# Mutations at the interface between a nanobody and TusB

The target is the sulfurtransferase complex subunit TusB from an unclassified Oleiphilus.

Target sequence: MSTLHSINLPPSSKSDWETLINGLNDTDDVILIEDACYATTDLSLVNRILERIPHIYTLESDTLSRGLEPPLNKQVILCNYEMFVQLSCEHTKVISWTR

Starting nanobody, numbered sequentially along the chain: QVQLQESGGGLVQAGGSLRLSCAASGTNSRRYNMGWYRQAPGKEREFVAAILPVGITKYADSVKGRFTISRDNAKNTVYLQMNSLKPEDTAVYYCAVLRGWSPDADDALYWGQGTQVTVSS

A model of the two together, with the target as the first chain:
């Protein structure tokens, strides 16, 4: 059993991010969409997630539209819509972290 | 210490099939992307296929439709089924643990020793 965590909240939504990170299982994946893509520039936050799971996905269209550089950390993977759909299909459930 | 051991190489006639295996030890490699690369004499090591822990795959155009990568996470093993082999597929095949999802060989964390595949006409 595994969960894809989809989050659109900015890193400033600390309570939600703490809850997400503390609930990660080692079979889970995280995809960053919308303002959550700013988390790719927060090295402390990225490292905390990568202590639990080997990769973080960030939606390419949302990342680039915000003027963010492709992530230097290769464990943070730019993900197009096709790959996002595939990730959703490969997990038992999807949890959306939103307002 | 991570160790990767390839097996299953050999000599096969064109049109034939081989199945390569890569057993990993010394780390929880099932949490990482795994891939296969190959190197023919005098050429650079080139990407063949990669697979995510969740089973999403990608392939080099030259092998798409003929090769299938798969993994058994319980056995910490990755496979490459090679069908419709051509003389151009002759190379040493290397298993790799990958940090990311790029086909660039410079991004591999660990390499196996390699297994020779020779396809005769």
């Amino acid at each position: 059993m595994s969960t894809l965590h989809s989050i659109n909240l900015p890193p400033s939504s600390k309570s939600d991010w703490e809850t997400l990170i503390n609930g990660l299982n080692d079979t889970d994946d995280v995809i960053l969409i919308e303002d959550a893509c700013y988390a790719t520039t927060d090295l402390s936050l990225v490292n905390r997630i990568l202590e639990r799971i080997p990769h973080i996905y960030t939606l390419e269209s949302d990342t680039l539209s915000r003027g963010l550089e492709p992530p230097l950390n290769k464990q943070v993977i730019l993900c197009n819509y096709e790959m996002f759909v595939q990730l959703s299909c490969e997990h038992t459930k999807v949890i959306s972290w939103t307002r | 210490q991570v160790q990767l051991q390839e097996s299953g190489g050999g000599l096969v006639q064109a049109g034939g099939s081989l199945r390569l295996s890569c057993a990993a030890s010394g780390t929880n490699s099932r949490r990482y992307n795994m891939g296969w690369y190959r190197q023919a004499p005098g050429k650079e090591r080139e990407f063949v296929a990669a697979i995510l822990p969740v089973g999403i795959t990608k392939y080099a155009d030259s092998v798409k439709g003929r090769f299938t990568i798969s993994r058994d996470n319980a056995k910490n093993t990755v496979y490459l089924q090679m069908n419709s082999l051509k003389p151009e597929d002759t190379a040493v095949y290397y298993c790799a643990v990958l940090r990311g999802w790029s086909p660039d060989a410079d991004d591999a964390l660990y390499w196996g020793q390699g297994t020779q595949v020779t396809v005769s006409s």

All structures and binding effects described here are predicted by computation, and none has been measured.

## CDR1 and the target around H55

Trial 1 mutates the binder from N to V at position 33 in CDR1, where N33 hydrogen-bonds to target H55 and packs against it. The mutation is predicted to be strongly beneficial, and this design becomes the current lead. V33 still packs against H55 and bonds to it through the backbone. Binder R31 gains hydrogen bonds to the backbone of target D26 and D28, although some CDR2 and CDR3 contacts are lost. A compact nonpolar side chain may seat CDR1 better.

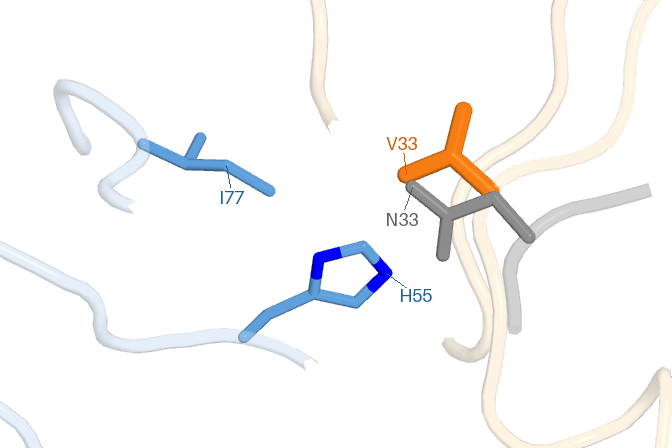
N to V at position 33 beside target H55 and I77, with the old side chain gray, the new one orange and target residues blue. These views use one predicted model apiece and draw its polar contacts as dashes; some don't hold up in repeat predictions, and the text doesn't count them.

Trial 2 combines Y to F at position 32 with S to G at position 102. Binder Y32 rests on target P54, while S102 only grazes target K74. The pair scores below the current lead. F32 touches both P54 and H55, but G102 has no stable contact and binder V33 loses its backbone bond to H55. Either mutation could be responsible.

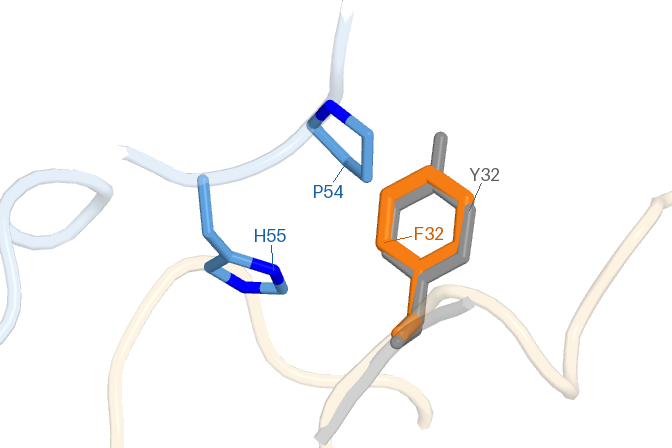
Y to F at position 32, with target P54 and H55.

## The helical patch and the flanking loops

Trial 3 changes V to R at position 54 in CDR2, where the valine lies against Q86, L87 and E90 on a target helix. The predicted effect is strongly negative, and no reliable binding pose emerges. Although E90 offers an opposite charge, a long, charged side chain probably fits poorly against L87.

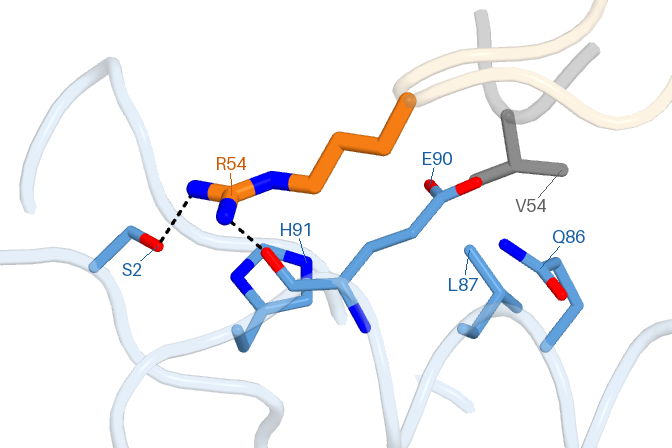
V to R at position 54, with target Q86, L87, E90 and H91.

Trial 4 makes two CDR3 mutations, G to S at position 100 and D to Q at position 107. G100 lightly brushes target H55, K74 and I77, and D107 packs against K74. The result is inferior by the score. S100 meets target K74 and Q75, Q107 loses steady contact, and the binder shifts, giving up its backbone bonds to H55. Added bulk at 100 or the loss of a negative charge near K74 could explain this.

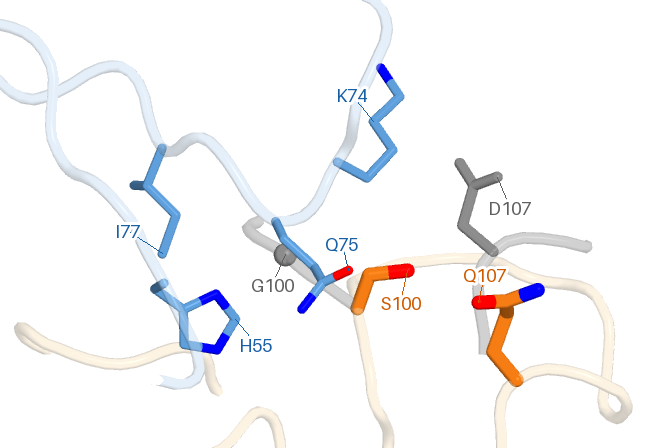
G to S at position 100 and D to Q at position 107, with target H55, K74, Q75 and I77.

Trial 5 changes R to K at position 31. This CDR1 arginine bonds to the backbone of target D26 and D28, packs on T27 and P54, and forms a salt bridge with D29. The variant scores far below the current lead. K31 merely packs against D26 and P54. Lysine keeps the charge but has fewer hydrogen-bond donors, and in this design it apparently cannot hold the acidic loop.

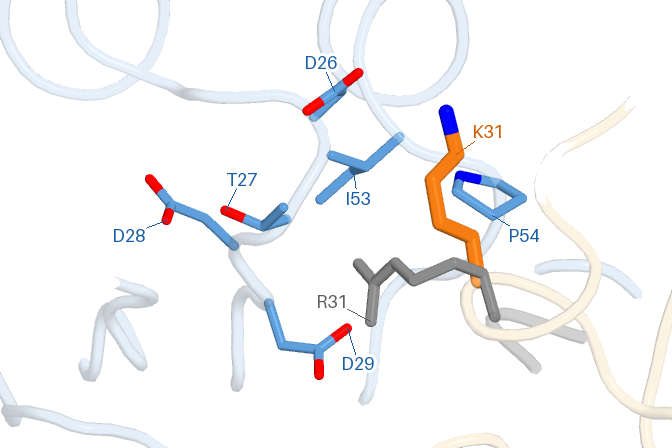
R to K at position 31, with target D26, T27, D28, D29 and P54.

Trial 6 tests Y to F at position 32 alone, removing the hydroxyl from the binder ring that lies on target P54. This is predicted to be deleterious. F32 keeps the same packing, so the contacts do not explain the decline.

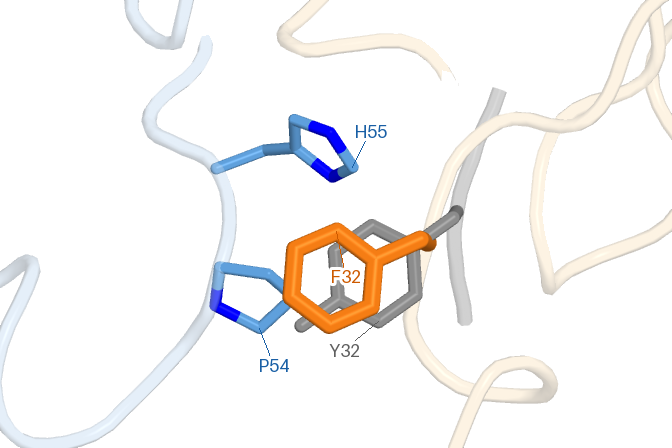
Y to F at position 32, with target P54 and H55.

Trial 7 pairs V to Y at position 54 with R to S at position 99. V54 sits on target Q86, L87 and E90, while R99 in CDR3 packs on target K74 and bonds to H55 through its backbone. The design is far inferior by the score. Y54 reaches target D29 with a hydrogen bond but leaves Q86, and S99 makes only glancing contacts. The new bond probably fails to offset the lost packing.

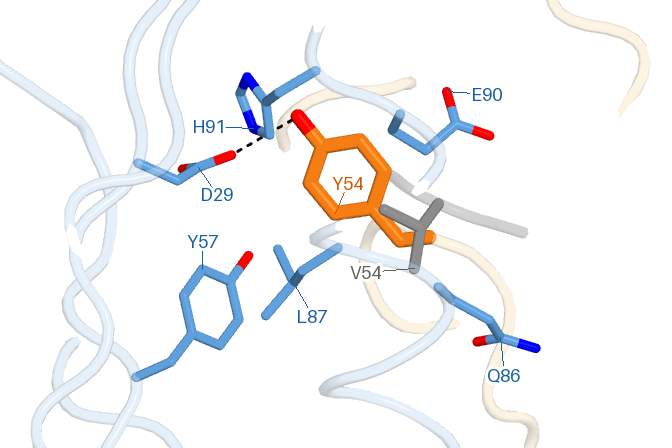
V to Y at position 54, with target D29, Q86, L87 and E90.

Trial 8 introduces Y to R at position 32, V to I at position 54 and I to F at position 56. The old residues touch, respectively, target P54, the Q86/L87/E90 patch, and E82, M83 and Q86. The predicted effect is positive, and all three mutations enter the current lead. R32 and F56 keep their predecessors' partners, while I54 also reaches target M83. Fuller nonpolar coverage of the helix is a plausible cause, though no mutation is isolated.

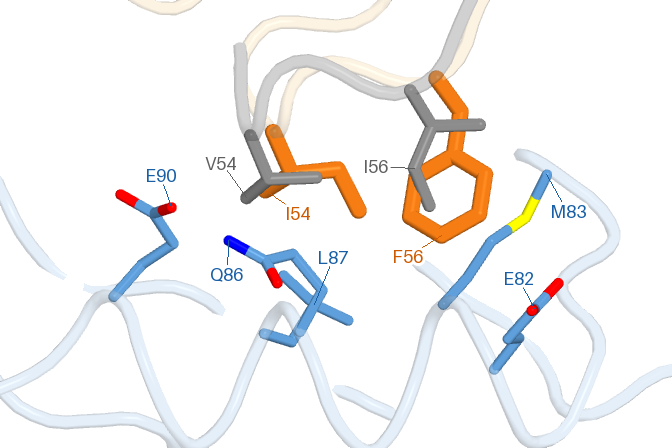
V to I at position 54 and I to F at position 56, with target E82, M83, Q86, L87 and E90.

Trial 9 combines F to N at position 56, R to K at position 99 and G to L at position 100. F56 covers target E82, M83 and Q86, R99 lies against K74 and Q75, and G100 skims H55 and K74. The combination is predicted to be strongly deleterious, and the complex cannot be modelled with confidence. Loss of the ring or crowding at position 100 may be responsible.

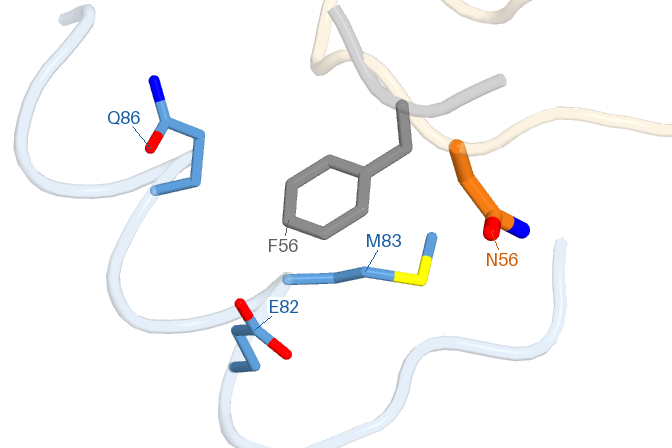
F to N at position 56, with target E82, M83 and Q86.

Trial 10 changes only F to P at position 56, replacing the ring that spans target E82, M83 and Q86. It scores below the current lead. P56 no longer reaches E82, and binder L52 and I54 both lose M83. The phenylalanine thus seems to support its neighbors' packing as well as its own.

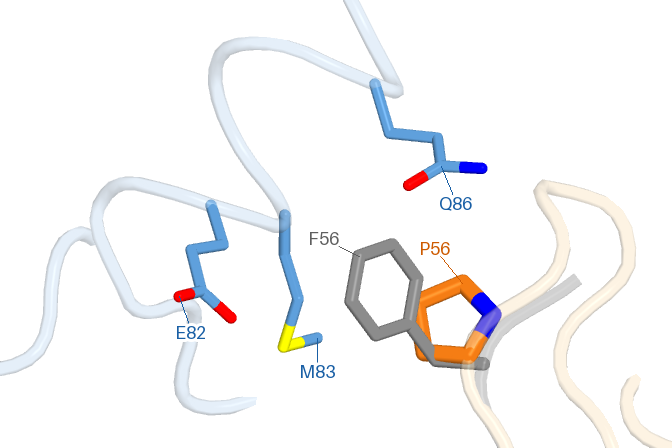
F to P at position 56, with target E82, M83 and Q86.

## The surface at H55 and Y57

Trial 11 mutates P to N at position 53, a CDR2 residue in marginal contact with target H55 and Y57. The change is predicted to be neutral and is not kept. N53 just brushes Y57, while binder V33 loses H55 and I54 loses target M83. The contacts do not show why these losses cost so little.

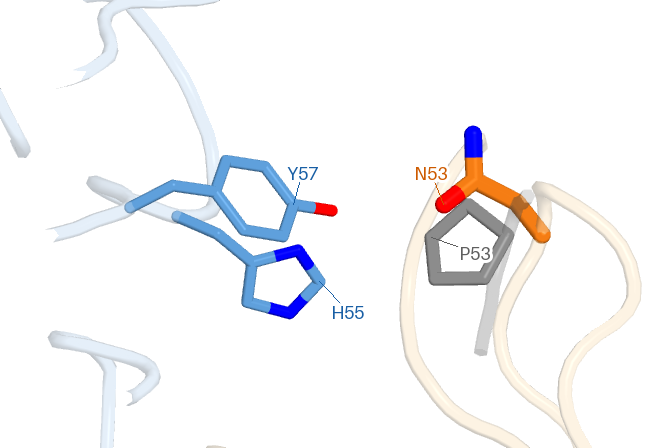
P to N at position 53, with target H55 and Y57.

Trial 12 joins V to L at position 33 with P to T at position 53. V33 packs against target H55 and bonds to it, whereas P53 only grazes H55 and Y57. The predicted effect is negative. L33 retains the backbone bond without the packing, T53 remains peripheral, and binder L52 loses target M83. Leucine may fit less well than valine, but threonine could also contribute.

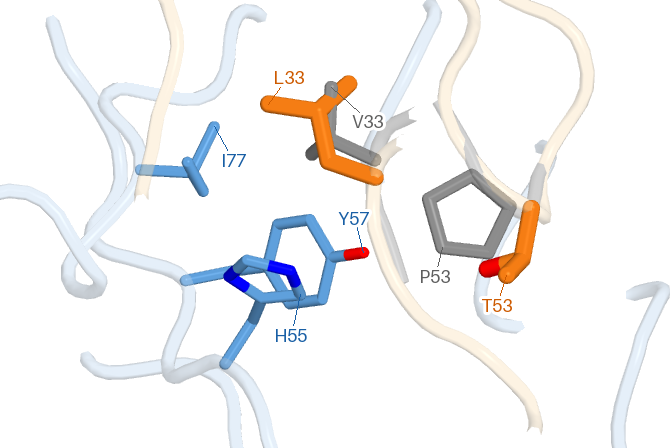
V to L at position 33 and P to T at position 53, with target H55, Y57 and I77.

## The acidic loop, K74 and the helix at M83

Trial 13 combines R to K at position 31 with R to I at position 99. R31 engages the target loop from D26 to D29 along with P54, and R99 packs on target K74 and Q75. The design is superior by the score and becomes the current lead. Unlike in trial 5, K31 keeps the D28 backbone bond and the D29 salt bridge. I99 packs on K74, and binder N28 gains a bond to the backbone of target R52, while V33 loses its bond to H55. Removing a positive charge beside K74 may help, although this is not tested alone.

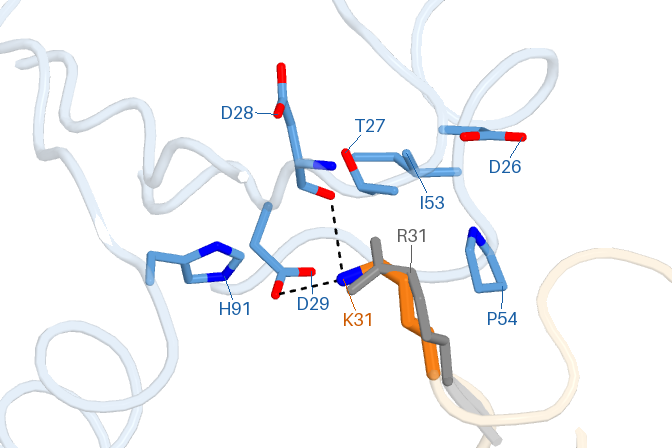
R to K at position 31, with target D26, T27, D28, D29 and P54.

Trial 14 changes F to H at position 56, where the phenyl ring lies on target E82, M83 and Q86. The variant scores far below the current lead. H56 loses E82, binder L52 loses M83, and binder N28 no longer bonds to target R52. A smaller, more polar ring is probably a poor partner for the methionine.

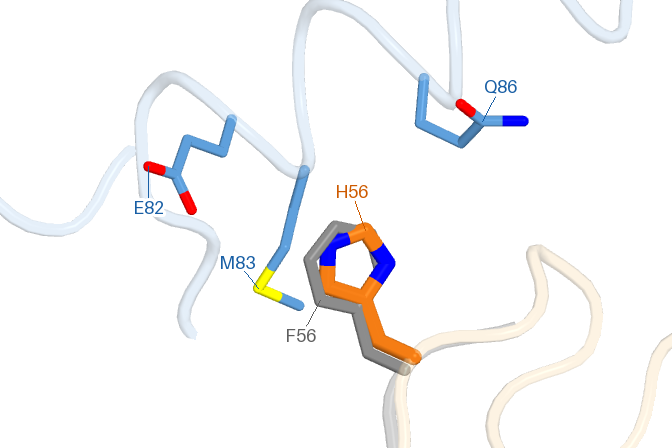
F to H at position 56, with target E82, M83 and Q86.

Trial 15 makes R to L at position 32, I to V at position 54 and I to V at position 99. These residues pack, in order, on target P54, the helix from M83 to E90, and K74. The predicted effect is strongly negative. L32 leaves P54, V54 falls short of M83, and binder N28 and L52 lose their contacts. V99 keeps K74 and adds a backbone bond to target H55, but the shorter side chains together seem to sacrifice too much packing.

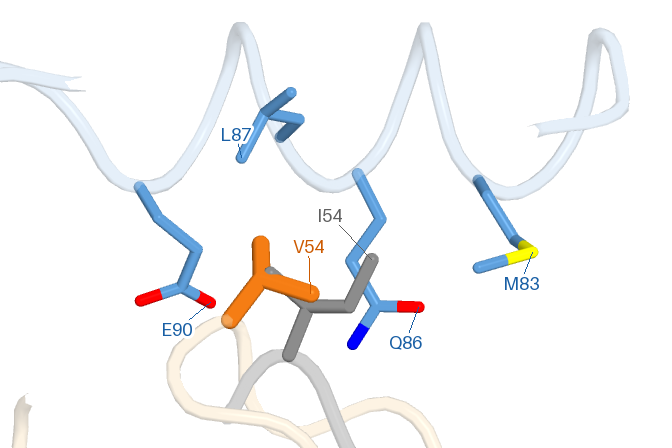
I to V at position 54, with target M83, Q86, L87 and E90.

Trial 16 pairs M to L at position 34 with W to Y at position 101. M34 has no regular target contact, while W101 in CDR3 rests on target I77. The pair is inferior by the score. L34 also stays clear of the target, and Y101 only skims K74 and I77. The smaller ring is the likelier cause, as it covers less of the nonpolar I77.

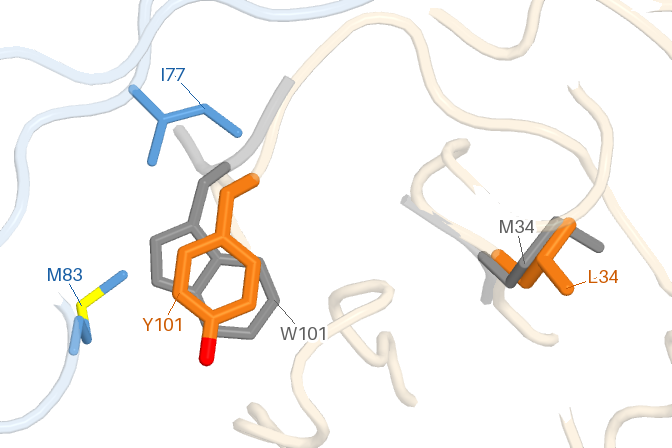
W to Y at position 101 and M to L at position 34, with target I77 and M83.

Trial 17 combines F to P at position 56 with D to N at position 104. F56 contacts target E82, M83 and Q86, whereas D104 has no steady partner. This is predicted to be strongly deleterious. P56 retains only M83, N104 makes no lasting contact, and binder L52 and W101 lose target M83 and I77, respectively. The loss of packing echoes trial 10, though N104 may add to the cost.

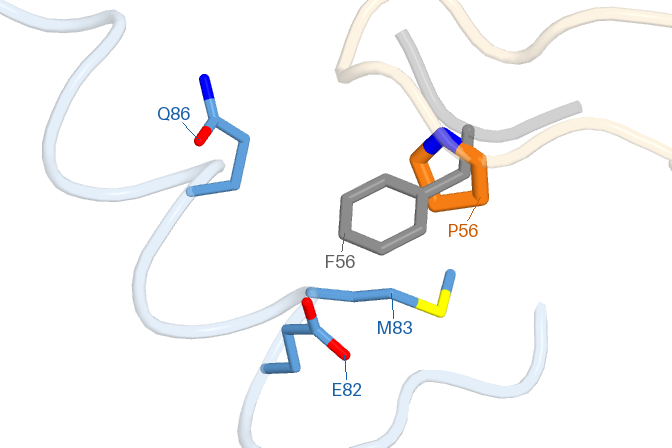
F to P at position 56, with target E82, M83 and Q86.

Trial 18 introduces N to Q at position 28, L to I at position 52 and F to W at position 56. Binder N28 bonds to the backbone of target R52 and packs on P54, L52 touches M83, and F56 spans E82, M83 and Q86. The design scores far below the current lead. Q28 adds a bond to the backbone of target D26, but I52 scarcely reaches M83 and W56 loses Q86. A poorer fit on the helix may outweigh the extra bond.

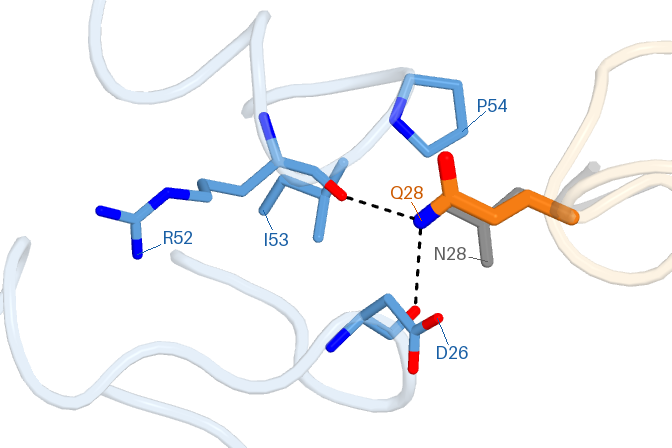
N to Q at position 28, with target D26, R52, I53 and P54.

Trial 19 makes K to R at position 31 and M to L at position 34. K31 engages target T27, D28, D29 and P54, while M34 has no stable contact. The predicted effect is neutral, so the current lead stands. R31 regains the backbone bond to target D26, but binder N28 loses its contacts and V33 no longer packs on target H55. These changes may offset each other, and either basic residue appears workable in this setting.

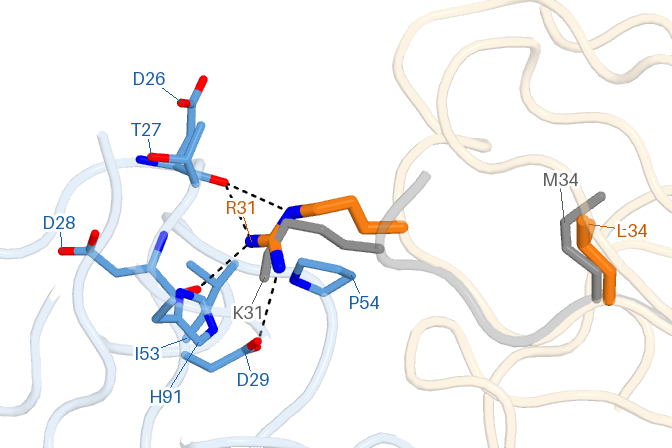
K to R at position 31 and M to L at position 34, with target D26, T27, D28, D29 and P54.

## The overall complex

The best design is that of trial 13, which scores far above the starting nanobody and has a confidently predicted interface. It carries K31, R32, V33, I54, F56 and I99 in place of the original residues.

Final sequence: QVQLQESGGGLVQAGGSLRLSCAASGTNSRKRVMGWYRQAPGKEREFVAAILPIGFTKYADSVKGRFTISRDNAKNTVYLQMNSLKPEDTAVYYCAVLIGWSPDADDALYWGQGTQVTVSS

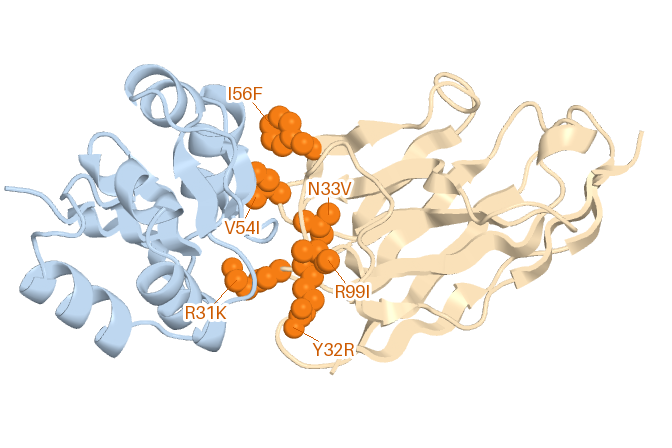
The final complex, with the target pale blue, the binder pale orange and the side chains that differ from the start as orange spheres.

## What the predictions favor against TusB

In CDR1, the predictions favor a basic residue at position 31 that reaches target D29 and the adjacent backbone. Arginine does so in each lead that carries it, whereas lysine depends on the rest of the design. Valine at 33, against target H55, gives the clearest gain from a single mutation. Tyrosine or arginine at 32 packs on target P54, and phenylalanine is disfavored there.

In CDR2, the target helix from E82 to E90 is best matched by nonpolar side chains of the right size: L52, I54 and F56, all meeting target M83. The predictions argue against arginine at 54 and proline or histidine at 56. Tyrosine at 54 and asparagine or tryptophan at 56 also fare poorly, though only in combinations.

In CDR3, the favored design places I99 and the acidic D107 against target K74, lays W101 on target I77 and keeps glycine at 100, with each preference resting on combined mutations. Across the interface, the predictions discourage trading close packing for an extra hydrogen bond.